The target was a peptidoglycan-binding domain-containing protein from Salegentibacter.

Target sequence: MPTTKISFSKKILKRGDTGEDVVYLQDALKILDFDCGTSDGKFGPMTERALKEFQATNMDLAVTGIFDKDSRENMANVLNSD

Starting antibody Fv, with VH and VL each numbered sequentially: VH: EVQLVESGGGLIQPGGSLRLSCVVSGFTYRAVALSWIRQAPGKGLEWVSVITLDGDTKYADSVKGRFTISRDSSQNTLYLQMNSLRAEDTAVYYCARLRSNKNAWGQGTLVTVSS VL: DIQMTQSPSPLSASVGDRVTITCQASQDVEGLFNWYQQKPGKAPKLLIHDASKLKAGVPSRFSGSGSGTDFTFTISSLQPEDIATYYCQQYYSVSSTFGGGTKVEIK

Modelled complex:
Amino acid sequence: MPTTKISFSKKILKRGDTGEDVVYLQDALKILDFDCGTSDGKFGPMTERALKEFQATNMDLAVTGIFDKDSRENMANVLNSD
Amino acid sequence: EVQLVESGGGLIQPGGSLRLSCVVSGFTYRAVALSWIRQAPGKGLEWVSVITLDGDTKYADSVKGRFTISRDSSQNTLYLQMNSLRAEDTAVYYCARLRSNKNAWGQGTLVTVSS
Amino acid sequence: DIQMTQSPSPLSASVGDRVTITCQASQDVEGLFNWYQQKPGKAPKLLIHDASKLKAGVPSRFSGSGSGTDFTFTISSLQPEDIATYYCQQYYSVSSTFGGGTKVEIK
Repeated sequence: MPTTKISFSKKILKRGDTGEDVVYLQDALKILDFDCGTSDGKFGPMTERALKEFQATNMDLAVTGIFDKDSRENMANVLNSD
Repeated sequence: EVQLVESGGGLIQPGGSLRLSCVVSGFTYRAVALSWIRQAPGKGLEWVSVITLDGDTKYADSVKGRFTISRDSSQNTLYLQMNSLRAEDTAVYYCARLRSNKNAWGQGTLVTVSS
Repeated sequence: DIQMTQSPSPLSASVGDRVTITCQASQDVEGLFNWYQQKPGKAPKLLIHDASKLKAGVPSRFSGSGSGTDFTFTISSLQPEDIATYYCQQYYSVSSTFGGGTKVEIK
């Protein structure tokens, strides 16, 4: 059976955004052990800090706290590593 | 609880090689940025190398071309291959997870490079 | 690499004194910054993470402050068991560098 690939929507997410896409990001951050608190679908200060910490552990990402294309692709690659 | 246990240190002559190991336990994901930090006797902490979440590697200038960081496919064991060893490489070598509140250090393994 | 300039090095103080150690990063590190205590023969112990957040179980006499490039570590009332070397560390870069250390002694 093929391994299910984790992917994200193509929407850029940042402080102040809400919705299911933010829940998926928050769940992904917690899977990678970055503390963003409850996956409440509200991109608040804890989510921003956790995303910055994720970005800081990767040479190819700017530490912006914005879930952009490069961050999305890198996080998906990390989650799908075997 | 995250635990890191280094091994592979010992006495070696200049020009020799050693491979250090760090066995990691207490988490279920392999994609964790891990570093080697060393401390020469009576000296401060010196960052040596990192393997990032996506598997990229980086080295301090003092060890580039001589040391290689790697991890196995399970990501339970971190390695530091040390070639062309010099007296100034004498240190306790720690493996560490240096991220904020998820910070963890092993107990260290001593490498002595001496004639 | 990000250079970390730590001062003073060393430091002598009396029991009960307020001790202040500073660290300057060569660039903005976005508060991705730790302080450690190290006693002889032991691995460094994290005291302060995220520049100012006290790790659970660490006595409240320890604190950290600062942002950007300038960071301060404080022991509000020095105790005999606080004799150790203290290090700052940034983790903004994957080349996670350390300050030179401050050995704190009781005079």

All structures and binding effects here are computational predictions, which only experiments could confirm.

The first design changed VL tyrosine 91 to leucine in CDR-L3, and the predicted effect was positive. The tyrosine had only grazed target Glu53 and Ala56, and the leucine grazed Ala56 alone. Elsewhere, VH Asp54 was no longer close to the like charge of target Asp60, while VH Arg30 lost a hydrogen bond to the backbone of target Ser81. These shifts offered no clear explanation. The design became the template, the best so far, on which later edits were built and judged.

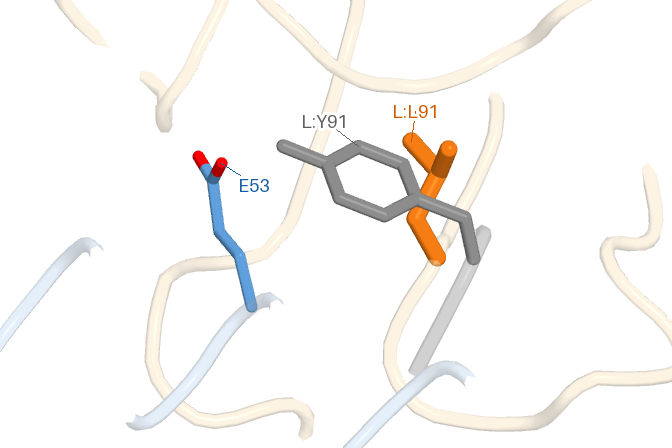
VL tyrosine 91 to leucine near target Glu53, with the old side chain gray, the new one orange and the target's residues blue. These views use one predicted model apiece and draw its polar contacts as dashes; some don't hold up in repeat predictions, and the text doesn't count them.

Changing VH aspartate 54 to histidine in CDR-H2 was predicted to diminish binding. The aspartate had hydrogen-bonded to target Asn74. With histidine the complex could not be modelled reliably, so the cause remained uncertain. Asp54 stayed.

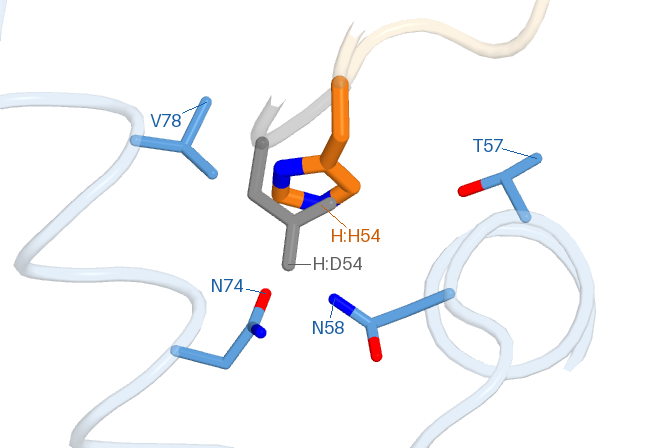
VH aspartate 54 to histidine, with target Thr57, Asn58, Asn74 and Val78.

In CDR-L1, VL glutamate 30 to aspartate gave a predicted gain. The glutamate had formed a salt bridge with target Lys52. Aspartate kept that bridge, packed against the lysine and added a backbone hydrogen bond to target Arg49. Being one methylene shorter, it may have let the loop sit closer to this basic stretch of helix without giving up the charge. Asp30 joined the template.

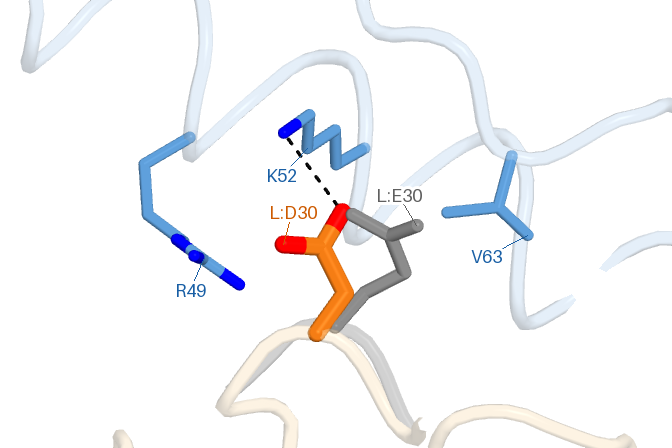
VL glutamate 30 to aspartate, with target Arg49, Lys52 and Val63.

VH alanine 31 to asparagine, in CDR-H1, left predicted binding essentially unchanged. The alanine had brushed target Leu32, and the asparagine found no lasting partner, although VH Thr52 picked up contact with target Thr57. A polar amide apparently had little to offer this hydrophobic neighborhood, and the edit was not kept.

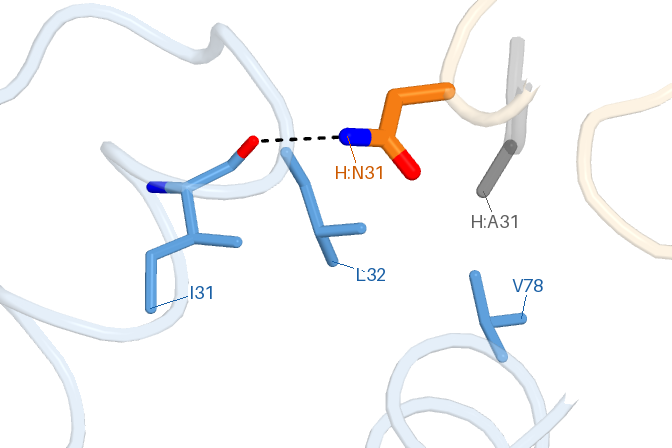
VH alanine 31 to asparagine, with target Ile31, Leu32 and Val78.

VL valine 94 to leucine, in CDR-L3, was expected to hurt badly. Both side chains packed against target Thr57 and Met59, where a helix gives way to a loop. Farther off, VL Asp50 gained packing on target Arg49, but VH Lys102 lost its salt bridge to target Asp33. The longer leucine may have nudged the partners out of register. Valine was retained.

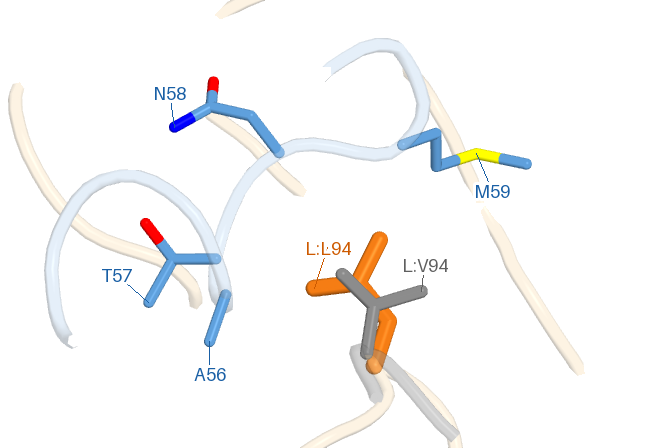
VL valine 94 to leucine, with target Ala56, Thr57, Asn58 and Met59.

A large predicted loss came from VL aspartate 50 to methionine in CDR-L2. The aspartate had sat near the like charge of target Glu53, and methionine replaced that repulsion with packing on Glu53 and Arg49. A few VH contacts also appeared, while VH Arg99 lost its hydrogen bond to the backbone of target Leu32. Extra packing was therefore a poor guide. The acid may have mattered for balancing Arg49, with which it had formed a salt bridge in the starting design. The template kept Asp50.

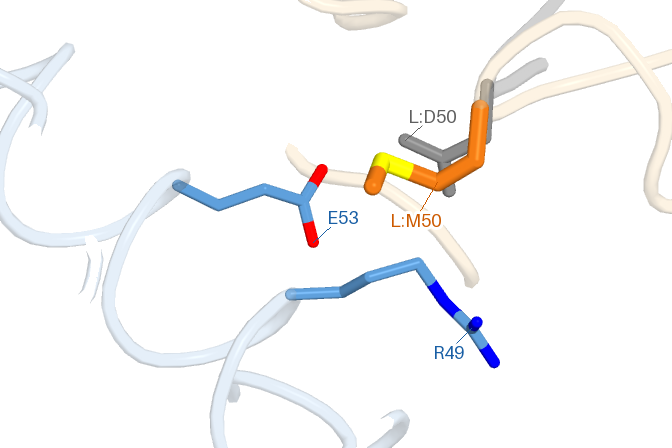
VL aspartate 50 to methionine, with target Arg49 and Glu53.

VL valine 94 to proline was predicted to boost binding. Packing moved from target Thr57 and Met59 to Asn58 and Met59, and VH Thr52 also settled against Met59. Proline is compact and restricts the backbone, so it may have steadied CDR-L3 against the target loop without leucine's extra reach. This edit was carried forward.

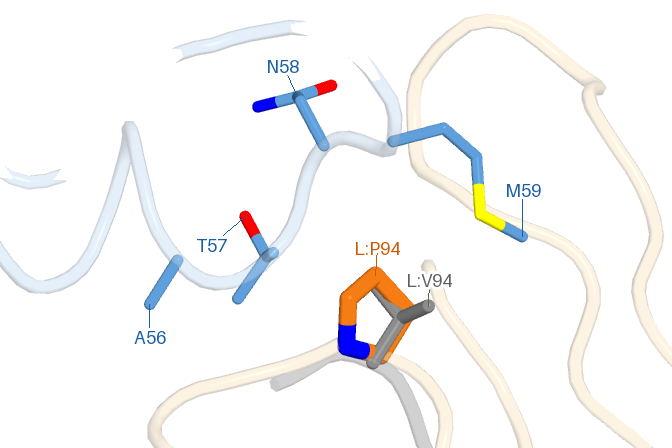
VL valine 94 to proline, with target Ala56, Thr57, Asn58 and Met59.

For VH aspartate 54 to asparagine, the predicted effect was negative. Both residues hydrogen-bonded to target Asn74, so the contacts did not account for the difference, and the main chemical change was the missing charge. The template was unchanged.

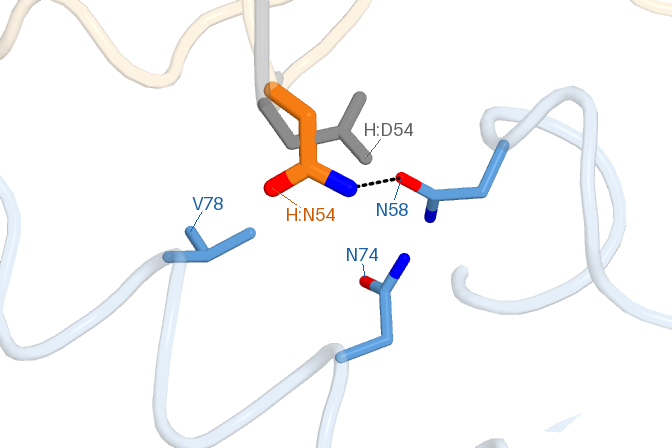
VH aspartate 54 to asparagine, with target Asn58, Asn74 and Val78.

The next design combined VH aspartate 56 to glycine, VH arginine 99 to glycine and VL glycine 31 to aspartate. Together they were expected to hurt. In CDR-H2, Gly56 escaped the like charge of target Asp60 but gave up most of the packing on target Met59. In CDR-H3, Gly99 lost the arginine's hydrogen bonds to the backbone of target Leu32 and Asp33, along with its packing on Phe34. VL Asp31 formed a salt bridge with target Arg49, but the backbone hydrogen bonds from VL positions 30 and 31 to that residue disappeared. New contacts between VH Asp54 and target Asn58 did not rescue the design. No single edit could be blamed, and none was kept.

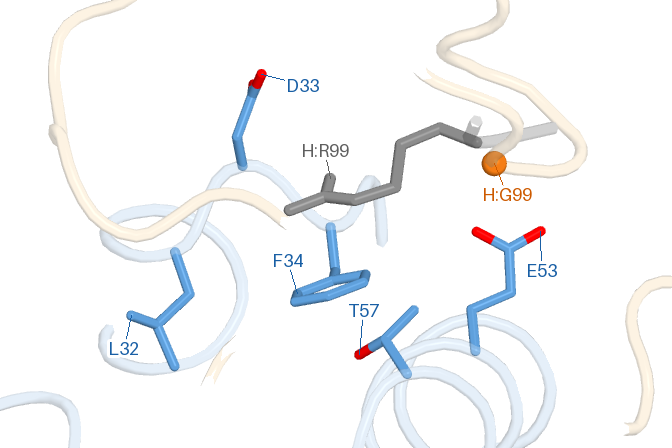
VH arginine 99 to glycine, with target Leu32, Asp33, Phe34, Glu53 and Thr57.

VH arginine 30 to serine, in CDR-H1, was predicted to diminish binding sharply. The arginine had only skimmed target Ser81 and Asp82, and serine still skimmed Asp82, while VH Thr52 lost its packing on target Met59. Such small changes hardly explained the size of the effect. Attraction to the target's acidic C-terminus, which needs no tight contact, was one possibility. Arg30 remained.

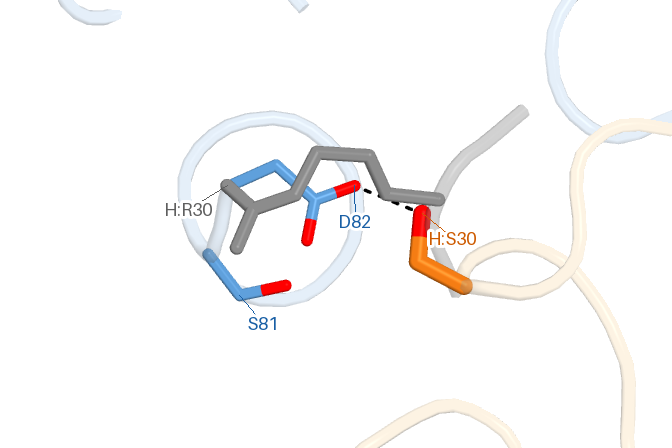
VH arginine 30 to serine, with target Ser81 and Asp82.

With VH alanine 31 to phenylalanine, the result was a predicted loss. Alanine had made only glancing contact with target Val78, whereas the ring packed on Ile31, Leu32 and Val78. The chemistry looked well matched, and the contacts gave no reason for the decline. The edit was dropped.

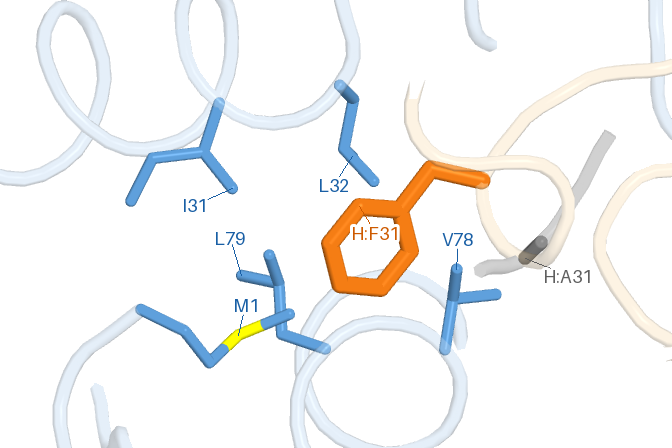
VH alanine 31 to phenylalanine, with target residues including Ile31, Leu32, Val78 and Leu79.

VH arginine 99 to glycine, now on its own, had a negative predicted effect. The hydrogen bonds to the backbone of target Leu32 and Asp33 vanished, as did the packing on Phe34. This suggested that the position needed a side chain able to reach the target and donate a hydrogen bond, and that this edit had contributed to the earlier combined loss. Arginine stayed in the template.

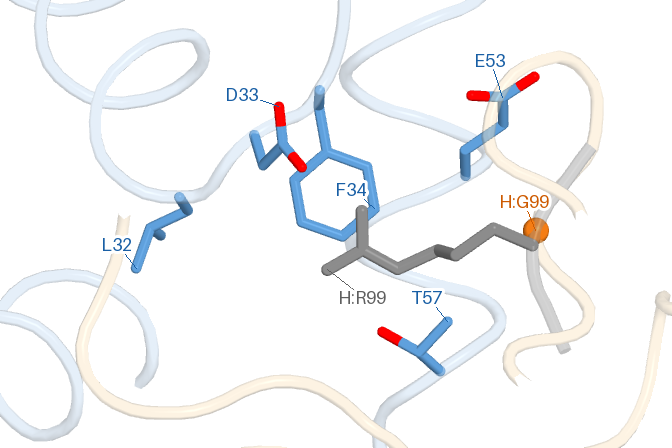
VH arginine 99 to glycine, with target Leu32, Asp33, Phe34, Glu53 and Thr57.

Reverting VL aspartate 30 to glutamate brought a large predicted loss. Glutamate preserved the salt bridge with target Lys52 and the backbone hydrogen bond to Arg49, but no longer packed against Lys52. Since both acids could make those polar contacts, aspartate's advantage seemed to lie in a snugger fit. Asp30 was retained.

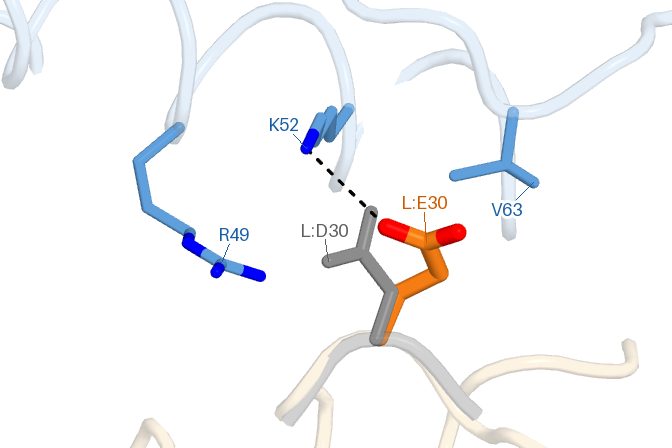
VL aspartate 30 to glutamate, with target Arg49, Lys52 and Val63.

Another design brought together VH aspartate 54 to asparagine, VH arginine 99 to histidine and VL leucine 32 to phenylalanine. The combination was expected to help. In CDR-L1, Leu32 had packed only on target Arg49, whereas Phe32 spread across Arg49, Lys52, Glu53, Ala56 and Val63. A flat ring can lie well on the aliphatic stems of charged residues. VH His99 kept the hydrogen bond to the backbone of target Asp33 and the packing on Phe34, and VH Asn54 traded the bond to target Asn74 for contact with Val78.

Around these edits, VH Leu98 packed on target Thr57, VH Asn101 replaced Ser100 as the partner of target Glu53, and VL Asp30 exchanged its packing on target Lys52 for an added salt bridge to Arg49. Phe32 was a plausible contributor, especially as Asn54 alone had been unfavorable, but the credit could not be divided. All three edits entered the template.

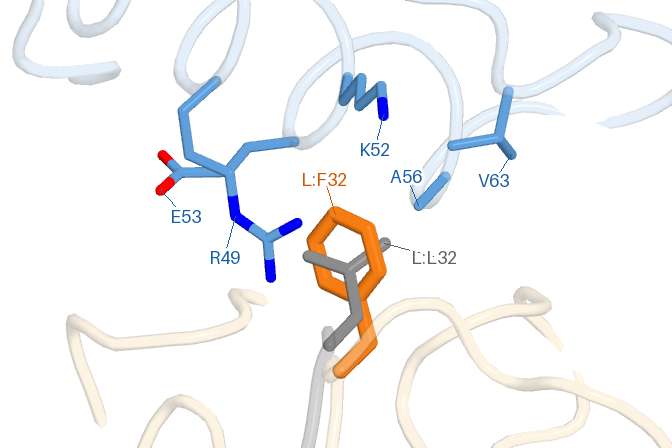
VL leucine 32 to phenylalanine, with target Arg49, Lys52, Glu53, Ala56 and Val63.

On this template, VH alanine 31 to phenylalanine made no appreciable predicted difference. Alanine had no stable contact, while the ring packed on target Ile31, Leu32, Val78 and Leu79. VH Phe27 also reached target Asp33, and VH Arg30 hydrogen-bonded to the backbone of Val78 and Ser81. Once again, covering this hydrophobic patch brought no predicted benefit, so Ala31 stayed.

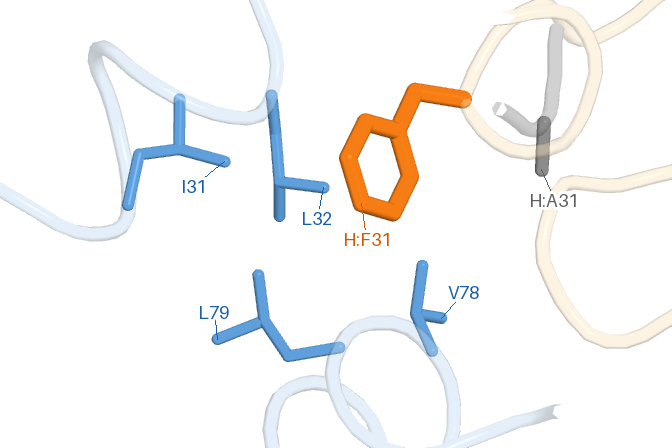
VH alanine 31 to phenylalanine, with target Ile31, Leu32, Val78 and Leu79.

VH threonine 28 to alanine, VH arginine 30 to asparagine and VL phenylalanine 32 to tyrosine together had a strongly negative predicted effect. Beforehand, Thr28 had made no lasting contact, Arg30 had brushed target Asp82, and Phe32 had packed broadly on the target helix. The edited complex had no dependable pose, so its contacts could not be read. Losing Arg30 had been costly before, and tyrosine's hydroxyl may have crowded the site, but neither idea was isolated here. The design was set aside.

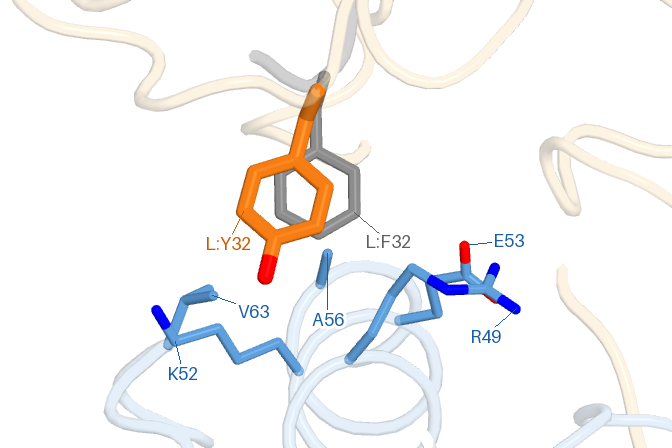
VL phenylalanine 32 to tyrosine, with target Arg49, Lys52, Glu53, Ala56 and Val63.

A design with three VH edits, tyrosine 29 to leucine, leucine 53 to asparagine and threonine 57 to phenylalanine, was expected to hurt considerably. Leu29 lost the tyrosine's packing on target Ile31. Leu53 had nestled among target Phe34, Phe54 and Val78, but Asn53 reached only Val78. VH position 57 grazed target Met59 with either side chain. The lost hydrophobic packing was the likeliest cause, though the edits were not separated, and none was carried forward.

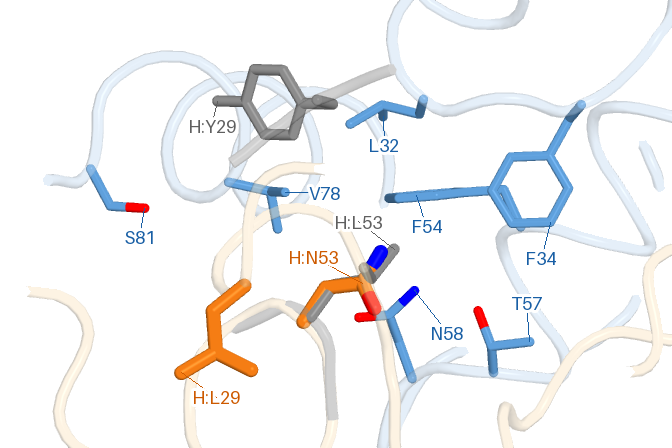
VH leucine 53 to asparagine and tyrosine 29 to leucine, with target residues including Leu32, Phe34, Phe54 and Val78.

VL phenylalanine 32 to glutamine was predicted to diminish binding greatly. Of the ring's broad footprint, only the contact with target Val63 survived. VL Asp30 also lost its salt bridge and backbone hydrogen bond to target Arg49, and target Glu53 switched from VH Asn101 back to Ser100. This single edit suggested that the ring both covered the helix and supported neighboring polar contacts, which a flexible amide could not do. Phe32 stayed.

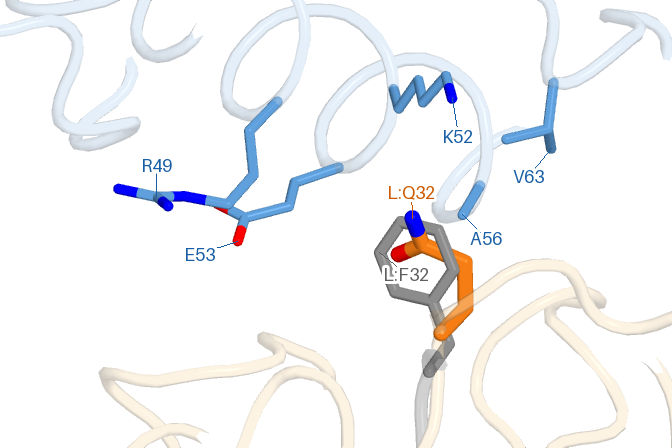
VL phenylalanine 32 to glutamine, with target Arg49, Lys52, Glu53, Ala56 and Val63.

The best design overall carried VH Asn54 and His99 with VL Asp30, Phe32, Leu91 and Pro94. It showed a large predicted gain over the start, and its interface was modelled with confidence.

Final sequences: VH: EVQLVESGGGLIQPGGSLRLSCVVSGFTYRAVALSWIRQAPGKGLEWVSVITLNGDTKYADSVKGRFTISRDSSQNTLYLQMNSLRAEDTAVYYCARLHSNKNAWGQGTLVTVSS VL: DIQMTQSPSPLSASVGDRVTITCQASQDVDGFFNWYQQKPGKAPKLLIHDASKLKAGVPSRFSGSGSGTDFTFTISSLQPEDIATYYCQQLYSPSSTFGGGTKVEIK

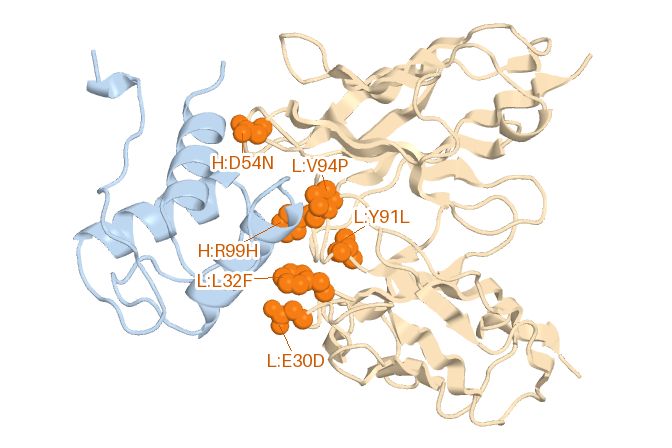
The final complex, with the target pale blue, the binder pale orange and the side chains that differ from the start as orange spheres.

Along the target helix bearing Arg49 and Lys52, the predictions favored a short acid at VL 30, phenylalanine at VL 32 and aspartate at VL 50. Beside target Asn58 and Met59 they favored a compact proline at VL 94, and they preferred leucine to tyrosine at VL 91. Around target Asp33 and Phe34, the favored arrangement had a hydrogen-bond donor such as histidine or arginine at VH 99, with VH Arg97 and Lys102 forming salt bridges to Asp33. The predictions also supported keeping VH Arg30 near the target's C-terminus and, on evidence from combined edits, hydrophobic VH Leu53 and Tyr29.

The predictions argued against glutamate at VL 30, glutamine at VL 32, methionine at VL 50, leucine at VL 94 and glycine at VH 99. Replacing VH Asp54 was unfavorable alone and succeeded only within a combination. Added bulk at VH 31 brought more contacts without a predicted gain, so fit and charge appeared to matter more than the amount of surface touched.